# Design review: a minibinder for a bacterial nucleotidyltransferase family protein

The target was a nucleotidyltransferase family protein from bacteria.

Target sequence: MKTAEDILALIAADSSRLHLLRVLREVGPEGAWIGAGFVRNAVWDHLHGYGEATPLADIDVLHFAPRALDPQADADFEAALRRRCEAPWSVKNQARMHLRNGDRPYRDCADALCHWAETCTAVALRLVGERLELLAPLGVDDLLALKVRPTAHFAGKPEVYRRRLREKNWTARWPLLDISGSSQTPGP

Starting binder sequence: MKKKIISFDLFEFKDKDGKEYLLAISGDYKSSDRKNVKAYLFDSDGNELFSGSFEEYLKYIRKLQ

Structure prediction before any mutation:
């Protein structure tokens, strides 16, 4: 696996992930993506040679609706998605998330992704009609190289970043990951 | 700038026996310059039956006739 196209092929071969993308396309919100672990974990599982998909704790849906900032709108979409397909849907309108995150207002979903914690997490997928789209504003090189690196935004927040990595404990599931130039397994 | 989004076109179809397939294509397969267009063919279980250029895919399909 060497390219963003290889990621798209991996997802096209994954009927369970395609189903979730089709459910999102049907239900909304309009222009939404599924990001973070939905994409990242699929690539990591493949590069580790795992035959069984690692369970997703969340299905992270992102969209950008600057005229619909009420958090209840996101909750209503979560409920609608769950009625169509029982899964741990999390819907976040990125137009409202800057206050919670302590950031400047985001310009779109791509800009919001650039403010997420890791470059390998700043990826998202959607279906537009029959077109499978990958949004990767920071590229996919770190993801494909099994490198866990902060975004430029989180490089300025090193204590927050290190706490996140300790809490995630990704090397327990994915031991080949290269975190900060080392392959250390976090201790209990 | 313009390379933030990469995409495949997906084509679902069935053969005469009702067996389902998914073809994924990485470009404008209808253009006269389709040499760099990639194609992936999957069965309903997600098994890759073919991958390569779209022109190689056309040759692959002809061998199955």
């Amino acid at each position: 696996m060497k390219t963003a196209e290889d990621i798209l092929a991996l997802i096209a071969a994954d009927s369970s992930r395609l189903h979730l993308l089709r459910v999102l396309r049907e239900v909304g919100p309009e222009g939404a993506w599924i990001g973070a672990g939905f994409v990242r974990n699929a690539v990591w599982d493949h590069l580790h040679g795992y035959g069984e998909a690692t369970p997703l704790a969340d299905i992270d849906v992102l969209h950008f609706a600057p005229r619909a900032l009420d958090p209840q709108a996101d909750a209503d979409f979560e409920a609608a998605l769950r009625r169509r397909c029982e899964a741990p849907w999390s819907v976040k309108n990125q137009a409202r998330m800057h206050l919670r995150n302590g950031d400047r207002p985001y310009r779109d979903c791509a800009d919001a992704l650039c403010h997420w914690a890791e470059t390998c997490t700043a990826v998202a997928l959607r279906l537009v009609g029959e077109r499978l789209e990958l949004l990767a504003p920071l590229g996919v090189d770190d993801l494909l190289a099994l490198k866990v690196r902060p975004t430029a935004h989180f490089a300025g927040k090193p204590e927050v970043y290190r706490r996140r990595l300790r809490e995630k404990n990704w090397t327990a599931r994915w031991p080949l990951l290269d975190i900060s130039g080392s392959s250390q397994t976090p201790g209990p | 700038m313009k390379k933030k989004i990469i995409s495949f076109d997906l084509f679902e179809f069935k053969d005469k026996d009702g067996k389902e397939y998914l073809l994924a294509i990485s470009g404008d397969y209808k253009s006269s310059d389709r040499k760099n267009v990639k194609a992936y063919l999957f069965d309903s279980d997600g098994n890759e039956l073919f991958s390569g250029s779209f022109e190689e895919y056309l040759k692959y399909i002809r061998k199955l006739q």

All structures and binding changes described here were predicted by computer, and none was measured in the lab.

## Design 1

Mutating the binder's Glu12 to Arg, Ala24 to Asp and Lys38 to Asn appeared to impair predicted binding severely, so the starting sequence remained the baseline. Glu12 and Lys38 had formed salt bridges with the target's Arg22 and Glu5, and Ala24 had grazed its Ala12. The variant could not be placed reliably, leaving the cause unresolved.

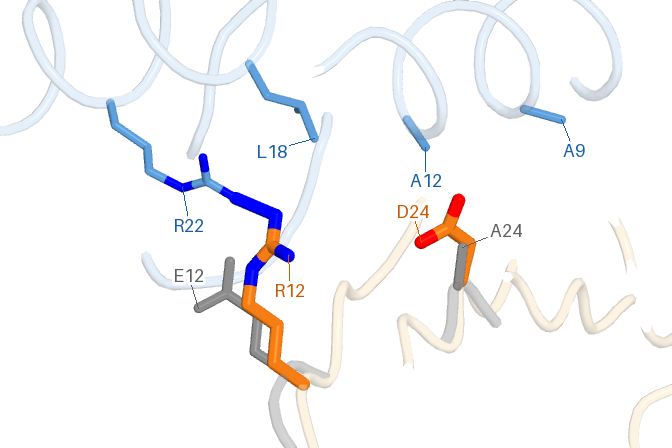
Binder Glu12 to Arg and Ala24 to Asp, with old side chains gray, new ones orange, and target Ala9, Ala12, Leu18 and Arg22 blue. These views use one predicted model apiece and draw its polar contacts as dashes; some don't hold up in repeat predictions, and the text doesn't count them.

## Design 2

The variant with Ile6 to Gln and Lys38 to Phe was predicted to engage the target less strongly than the baseline and was dropped. In the binder's first strand, Gln6 kept the backbone hydrogen bond to target Leu134 but lost contact with target Leu8, a poor partner for a polar amide. Phe38 gave up the salt bridge to target Glu5, so either mutation could have contributed.

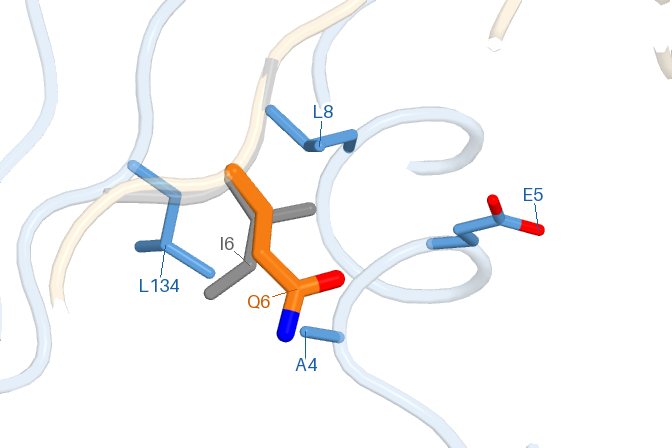
Binder Ile6 to Gln beside target Ala4, Glu5, Leu8 and Leu134.

## Design 3

Glu12 to Gln with Phe42 to Glu produced far looser predicted binding than the baseline, which stood. No dependable complex emerged. The pair removed the charge facing target Arg22 and a third-strand ring that had covered target Ala12 and Ala13. A carboxylate plausibly suited those helical alanines poorly.

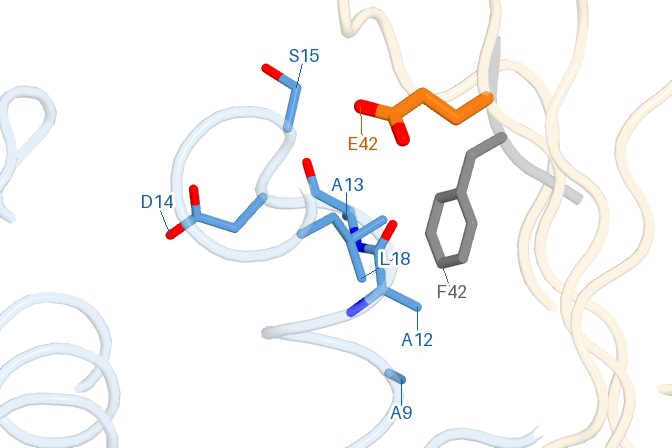
Binder Phe42 to Glu near target Ala9, Ala12, Ala13 and Asp14.

## Design 4

Once Glu12 to Lys and Ser26 to Arg were made, the binder was expected to grip about as tightly as the baseline, and neither was kept. Lys12 replaced a salt bridge with a like charge near target Arg22. Meanwhile, binder Arg26 and Tyr40 settled against target Glu5, the tyrosine adding a hydrogen bond. Either these gains compensated or the bridge mattered little.

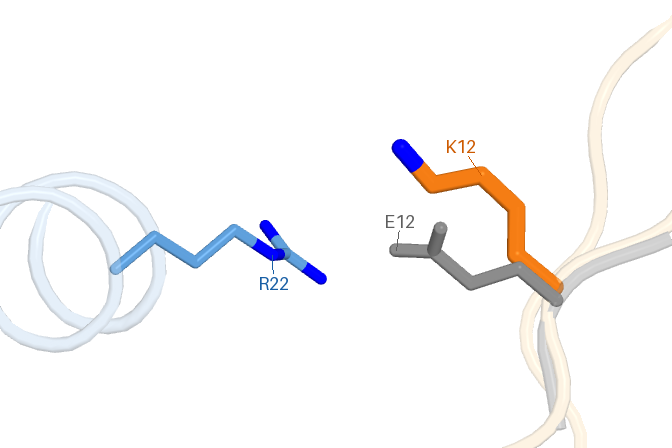
Binder Glu12 to Lys beside target Arg22.

## Design 5

Ile5 to Ala with Tyr40 to Gln appeared to weaken modelled binding greatly and was discarded. Ile5 had rested against target Trp33 and Glu133, and Tyr40 against target Ala9, but their smaller replacements made only glancing contact. Binder Lys4 also lost its backbone bond to target Ala136, and Phe42 left target Ala12, suggesting a wider loosening.

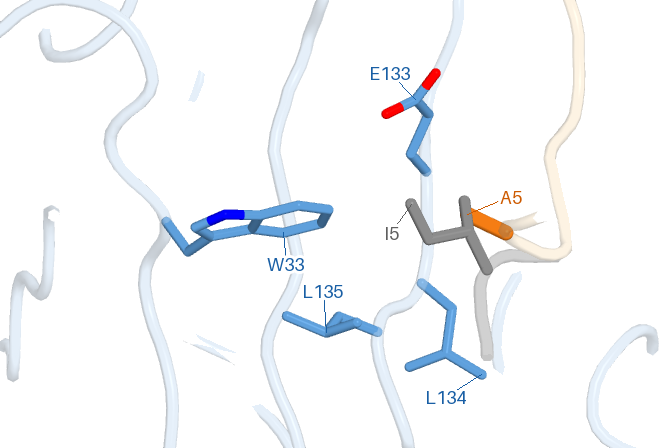
Binder Ile5 to Ala with target Trp33, Glu133, Leu134 and Leu135.

## Design 6

The variant carrying Ser7 to Lys and Leu10 to Tyr was predicted to engage far less strongly than the baseline and was rejected. Ser7 had lain against target Arg131 and Glu133, and Leu10 against target Leu132. Repulsion from the arginine or crowding by the tyrosine was possible, but the variant's placement was too uncertain to tell.

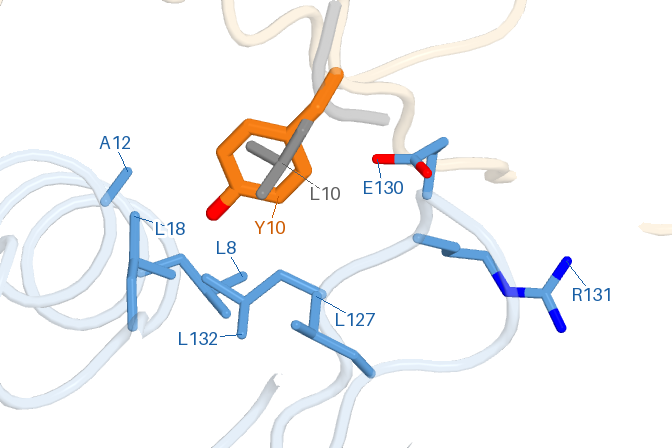
Binder Leu10 to Tyr, overlaid on the baseline pose, among target Ala12, Leu18, Leu127 and Leu132.

## Design 7

Compared with the baseline, Lys4 to Tyr and Ile5 to Tyr gave looser computed binding and were not retained. The old contacts survived, while Tyr4 added packing against target Ala136 and Tyr5 a hydrogen bond to target Glu133. The contacts did not explain the decline.

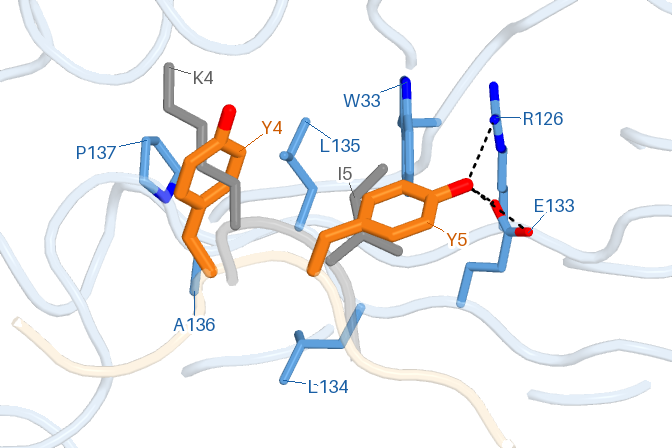
Binder Lys4 to Tyr and Ile5 to Tyr near target Trp33, Glu133, Ala136 and Pro137.

## Design 8

With Lys4 to Val, Gly27 to Ala and Lys38 to Pro in place, the binder was predicted to grip more tightly, and this became the baseline. In the binder's loops, Val4 preserved the contacts with target Ala136 and Pro137, and Ala27 brushed target Arg131. The bridge from position 38 to target Glu5 disappeared, as did Ser7's contact with target Glu133.

Binder Asp9, however, gained a salt bridge to target Arg131, and Tyr40 a hydrogen bond to target Asp6. A subtle reseating may have helped, though no single mutation could be credited.

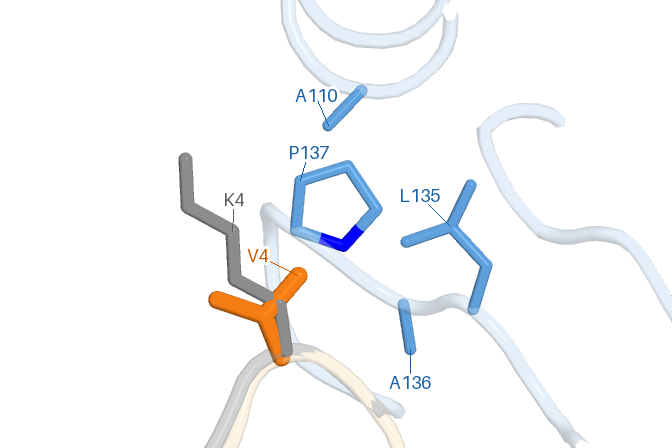
Binder Lys4 to Val beside target Ala110, Leu135, Ala136 and Pro137.

## Design 9

Phe8 to Tyr, Glu12 to Met and Leu22 to Asn appeared to damage predicted binding badly and were dropped. Tyr8 lost contact with target Ala9, and Met12 could not bridge to target Arg22. On the second strand, Asn22 exchanged nonpolar contact with target Ala12 for a hydrogen bond to its backbone. Added polarity against this alanine-rich helix was a plausible cost.

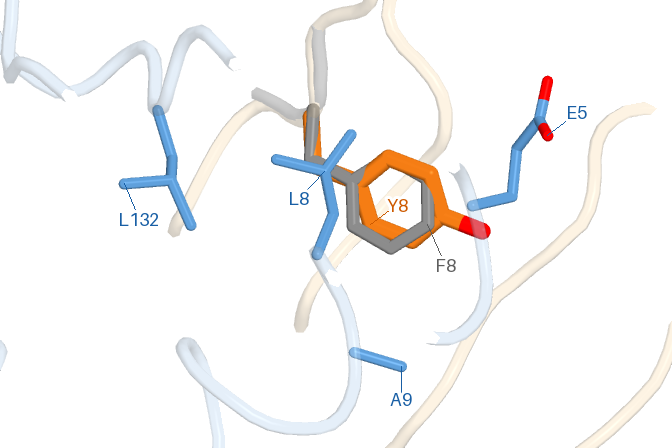
Binder Phe8 to Tyr among target Glu5, Leu8, Ala9 and Leu132.

## Design 10

The variant with Ser7 to Asp, Asp9 to Asn and Leu10 to Met was computed to engage much more weakly than the baseline, which stayed. Ser7 and Asp9 had both met target Arg131, and Leu10 had bonded to the backbone of target Glu130. Moving the negative charge may have disrupted the arginine pairing, but no trustworthy structure was available to check.

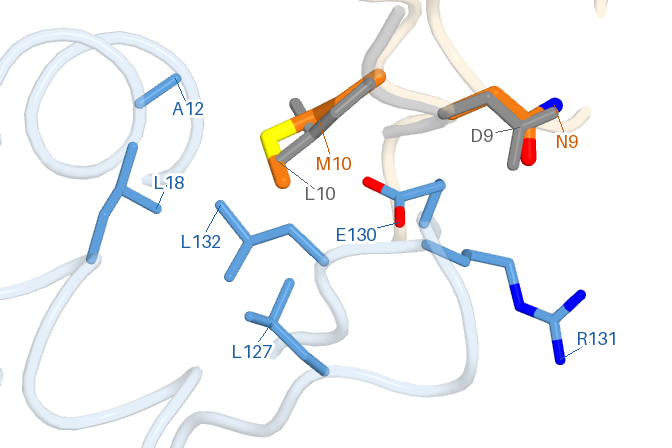
Binder Asp9 to Asn and Leu10 to Met near target Glu130, Arg131 and Leu132.

## Design 11

Phe8 to Val with Leu23 to Phe produced tighter predicted binding, and both entered the baseline. Val8 gave up target Glu5 and Ala9 but nestled against target Leu8 and Leu132, keeping its backbone bond. Binder Tyr40 gained contacts with target Glu5 and Asp6, while Leu10 left target Leu132 and Phe42 left target Ala12. Strand-favoring valine may have fitted better, although Phe23, with no steady target contact, could have acted through the fold.

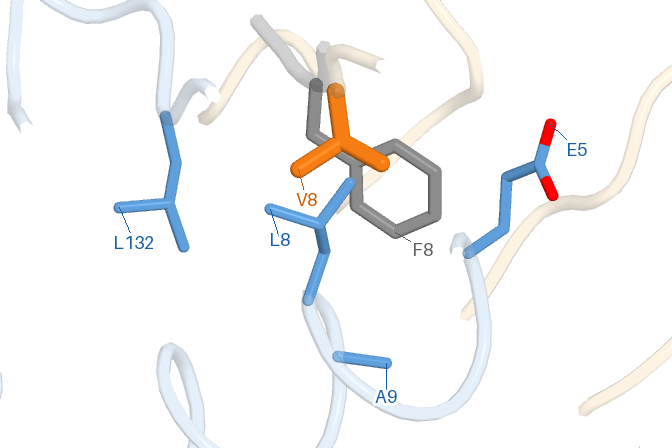
Binder Phe8 to Val among target Glu5, Leu8, Ala9 and Leu132.

## Design 12

After Lys3 to Thr and Leu10 to Phe, the binder was expected to hold more loosely than the baseline, so neither was adopted. Thr3 scarcely reached the target, whereas Phe10 spread across a hydrophobic patch including target Ala12, Leu18, Leu127 and Leu132. Binder Val4, Ile5 and Val8 lost contact with target Pro137, Leu135 and Leu132, respectively, suggesting that the ring displaced the strand.

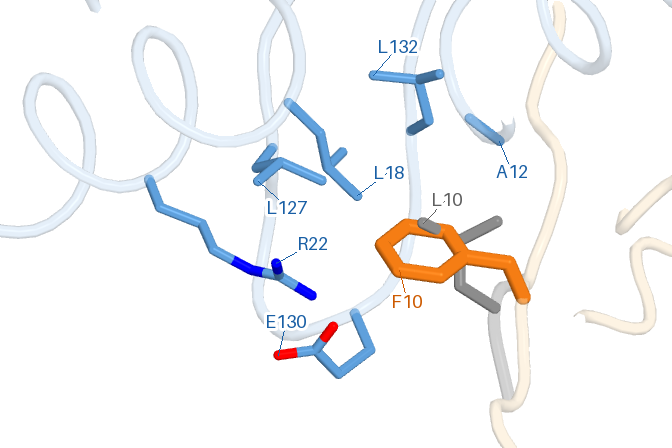
Binder Leu10 to Phe with target Ala12, Leu18, Leu127 and Leu132.

## Design 13

Lys3 to Ile with Glu12 to Gln appeared to leave predicted binding about the same, and the baseline stood. Position 3 made no lasting target contact, and Gln12 only skimmed target Arg22. The salt bridge therefore looked dispensable, making Phe42 to Glu the likelier cause of the decline in design 3.

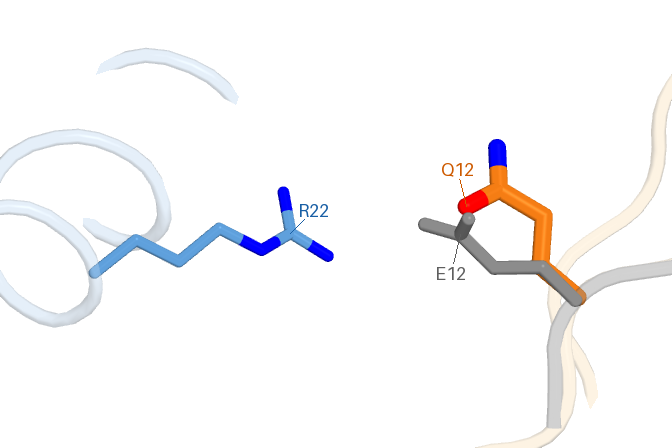
Binder Glu12 to Gln beside target Arg22.

## Design 14

The variant with Val8 to Ile, Leu10 to Met and Glu12 to Ala was modelled as engaging about as strongly as the baseline and was not carried forward. Ile8 reproduced valine's contacts, Met10 reached target Ala12 and Leu18, and binder Ala12 lost touch with target Arg22. Methionine's tolerance here cast suspicion on the other two mutations in design 10, although the backgrounds differed.

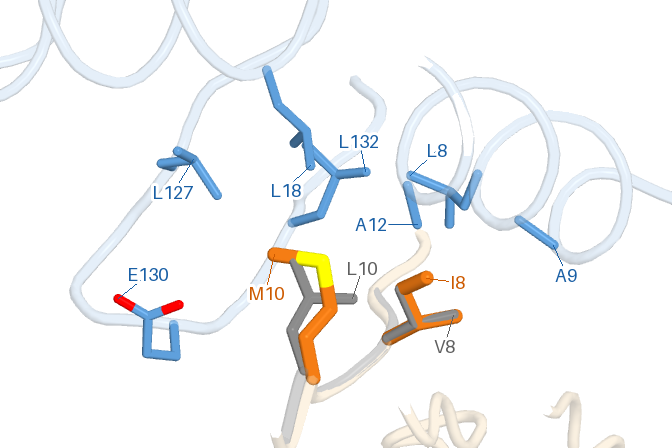
Binder Val8 to Ile and Leu10 to Met near target Leu8, Ala12, Leu18 and Leu132.

## Design 15

Ala24 to Val with Ser32 to Ala yielded tighter computed binding, and the variant became the baseline. Valine reached from the second strand to target Ala9, where alanine had made no steady contact. That added hydrophobic packing was the likelier explanation, since loop position 32 stayed off the interface, but the mutations were not separated.

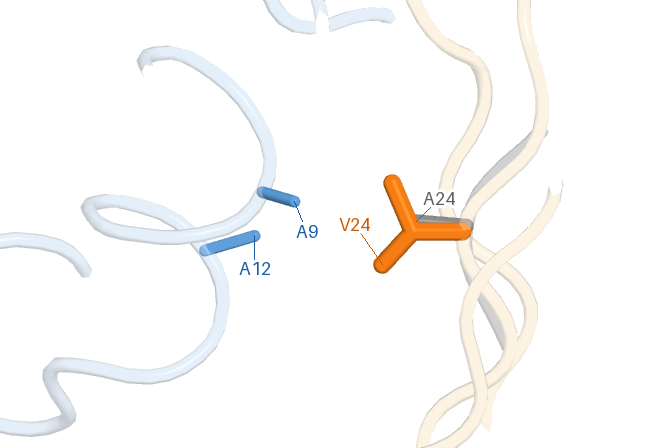
Binder Ala24 to Val facing target Ala9 and Ala12.

## Design 16

Once Ile6 to Phe, Val24 to Leu and Ser26 to Lys were made, the predicted grip was looser than the baseline's, and all were discarded. Phe6 lost target Glu5 and Leu8 while leaning on target Leu134. Leu24 added target Ala12, and Lys26 only grazed target Glu5.

Elsewhere, binder Asp28 gained a bridge to target Arg131, but Ile5 left target Trp33 and Glu12 approached the like-charged target Glu130. The extra bulk may have shifted the binder's sheet.

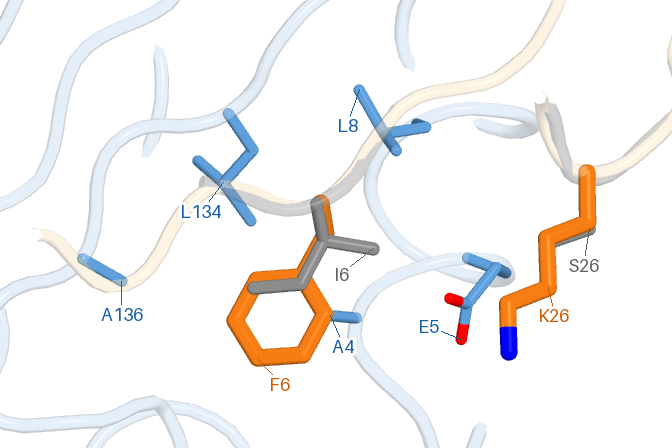
Binder Ile6 to Phe and Ser26 to Lys near target Ala4, Glu5, Leu8 and Leu134.

## Design 17

Ala27 to Phe with Phe42 to Arg appeared to impair predicted binding sharply and was rejected. Phe27 retained only a faint contact with target Arg131, and Arg42 kept target Ala13 but lost target Ala9. Binder Val24 and Tyr40 also lost helix contacts, consistent with a charge at position 42 unsettling that face, although Phe27 may have contributed.

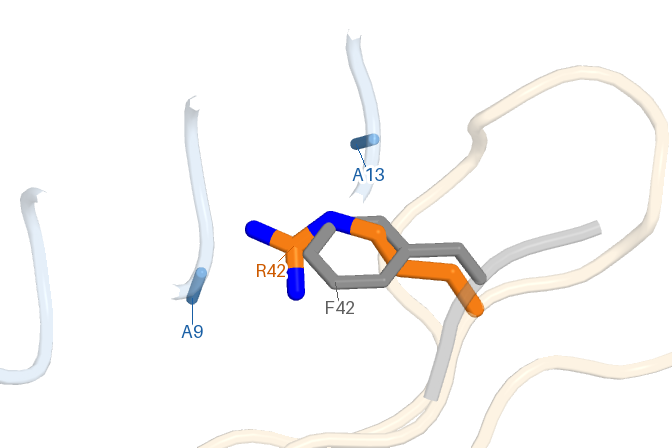
Binder Phe42 to Arg beside target Ala9 and Ala13.

## What the target wants from a binder

Design 15 was the best overall, with a confidently modelled interface and far better predicted binding than the start. It carried Lys4 to Val, Phe8 to Val, Leu23 to Phe, Ala24 to Val, Gly27 to Ala, Ser32 to Ala and Lys38 to Pro.

Final binder sequence: MKKVIISVDLFEFKDKDGKEYLFVISADYKSADRKNVPAYLFDSDGNELFSGSFEEYLKYIRKLQ

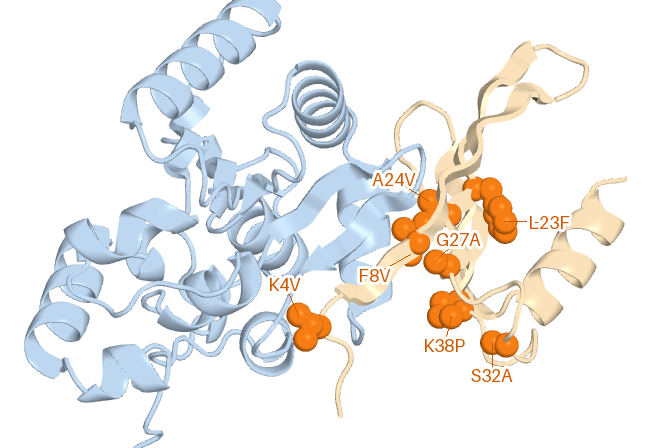
The final complex, with the target pale blue, the binder pale orange and side chains that differ from the start as orange spheres.

The predictions favored a strand paired along the target's own, with binder positions 4, 6, 8 and 10 making backbone hydrogen bonds to target Ala136, Leu134, Leu132 and Glu130. Moderate aliphatic side chains suited it: Val4, Ile5, Ile6, valine or isoleucine at 8, and leucine or methionine at 10. Binder Ser7, Asp9 and Ala27 gathered around target Arg131.

Against the target's helix from Glu5 to Ala13, the predictions favored a largely nonpolar binder face of Leu22, Val24, Pro38 and Phe42, with Tyr40 supplying both packing and hydrogen bonds. The starting salt bridges from binder positions 12 and 38 appeared expendable.

Designs fared worse with new aromatic rings at binder positions 4, 5, 6 or 10, smaller residues at 5 and 40, added polarity at 6, 8, 22 or 24, or either charge at 42. Because mutations always came in groups, these cautions remained inferences about individual positions.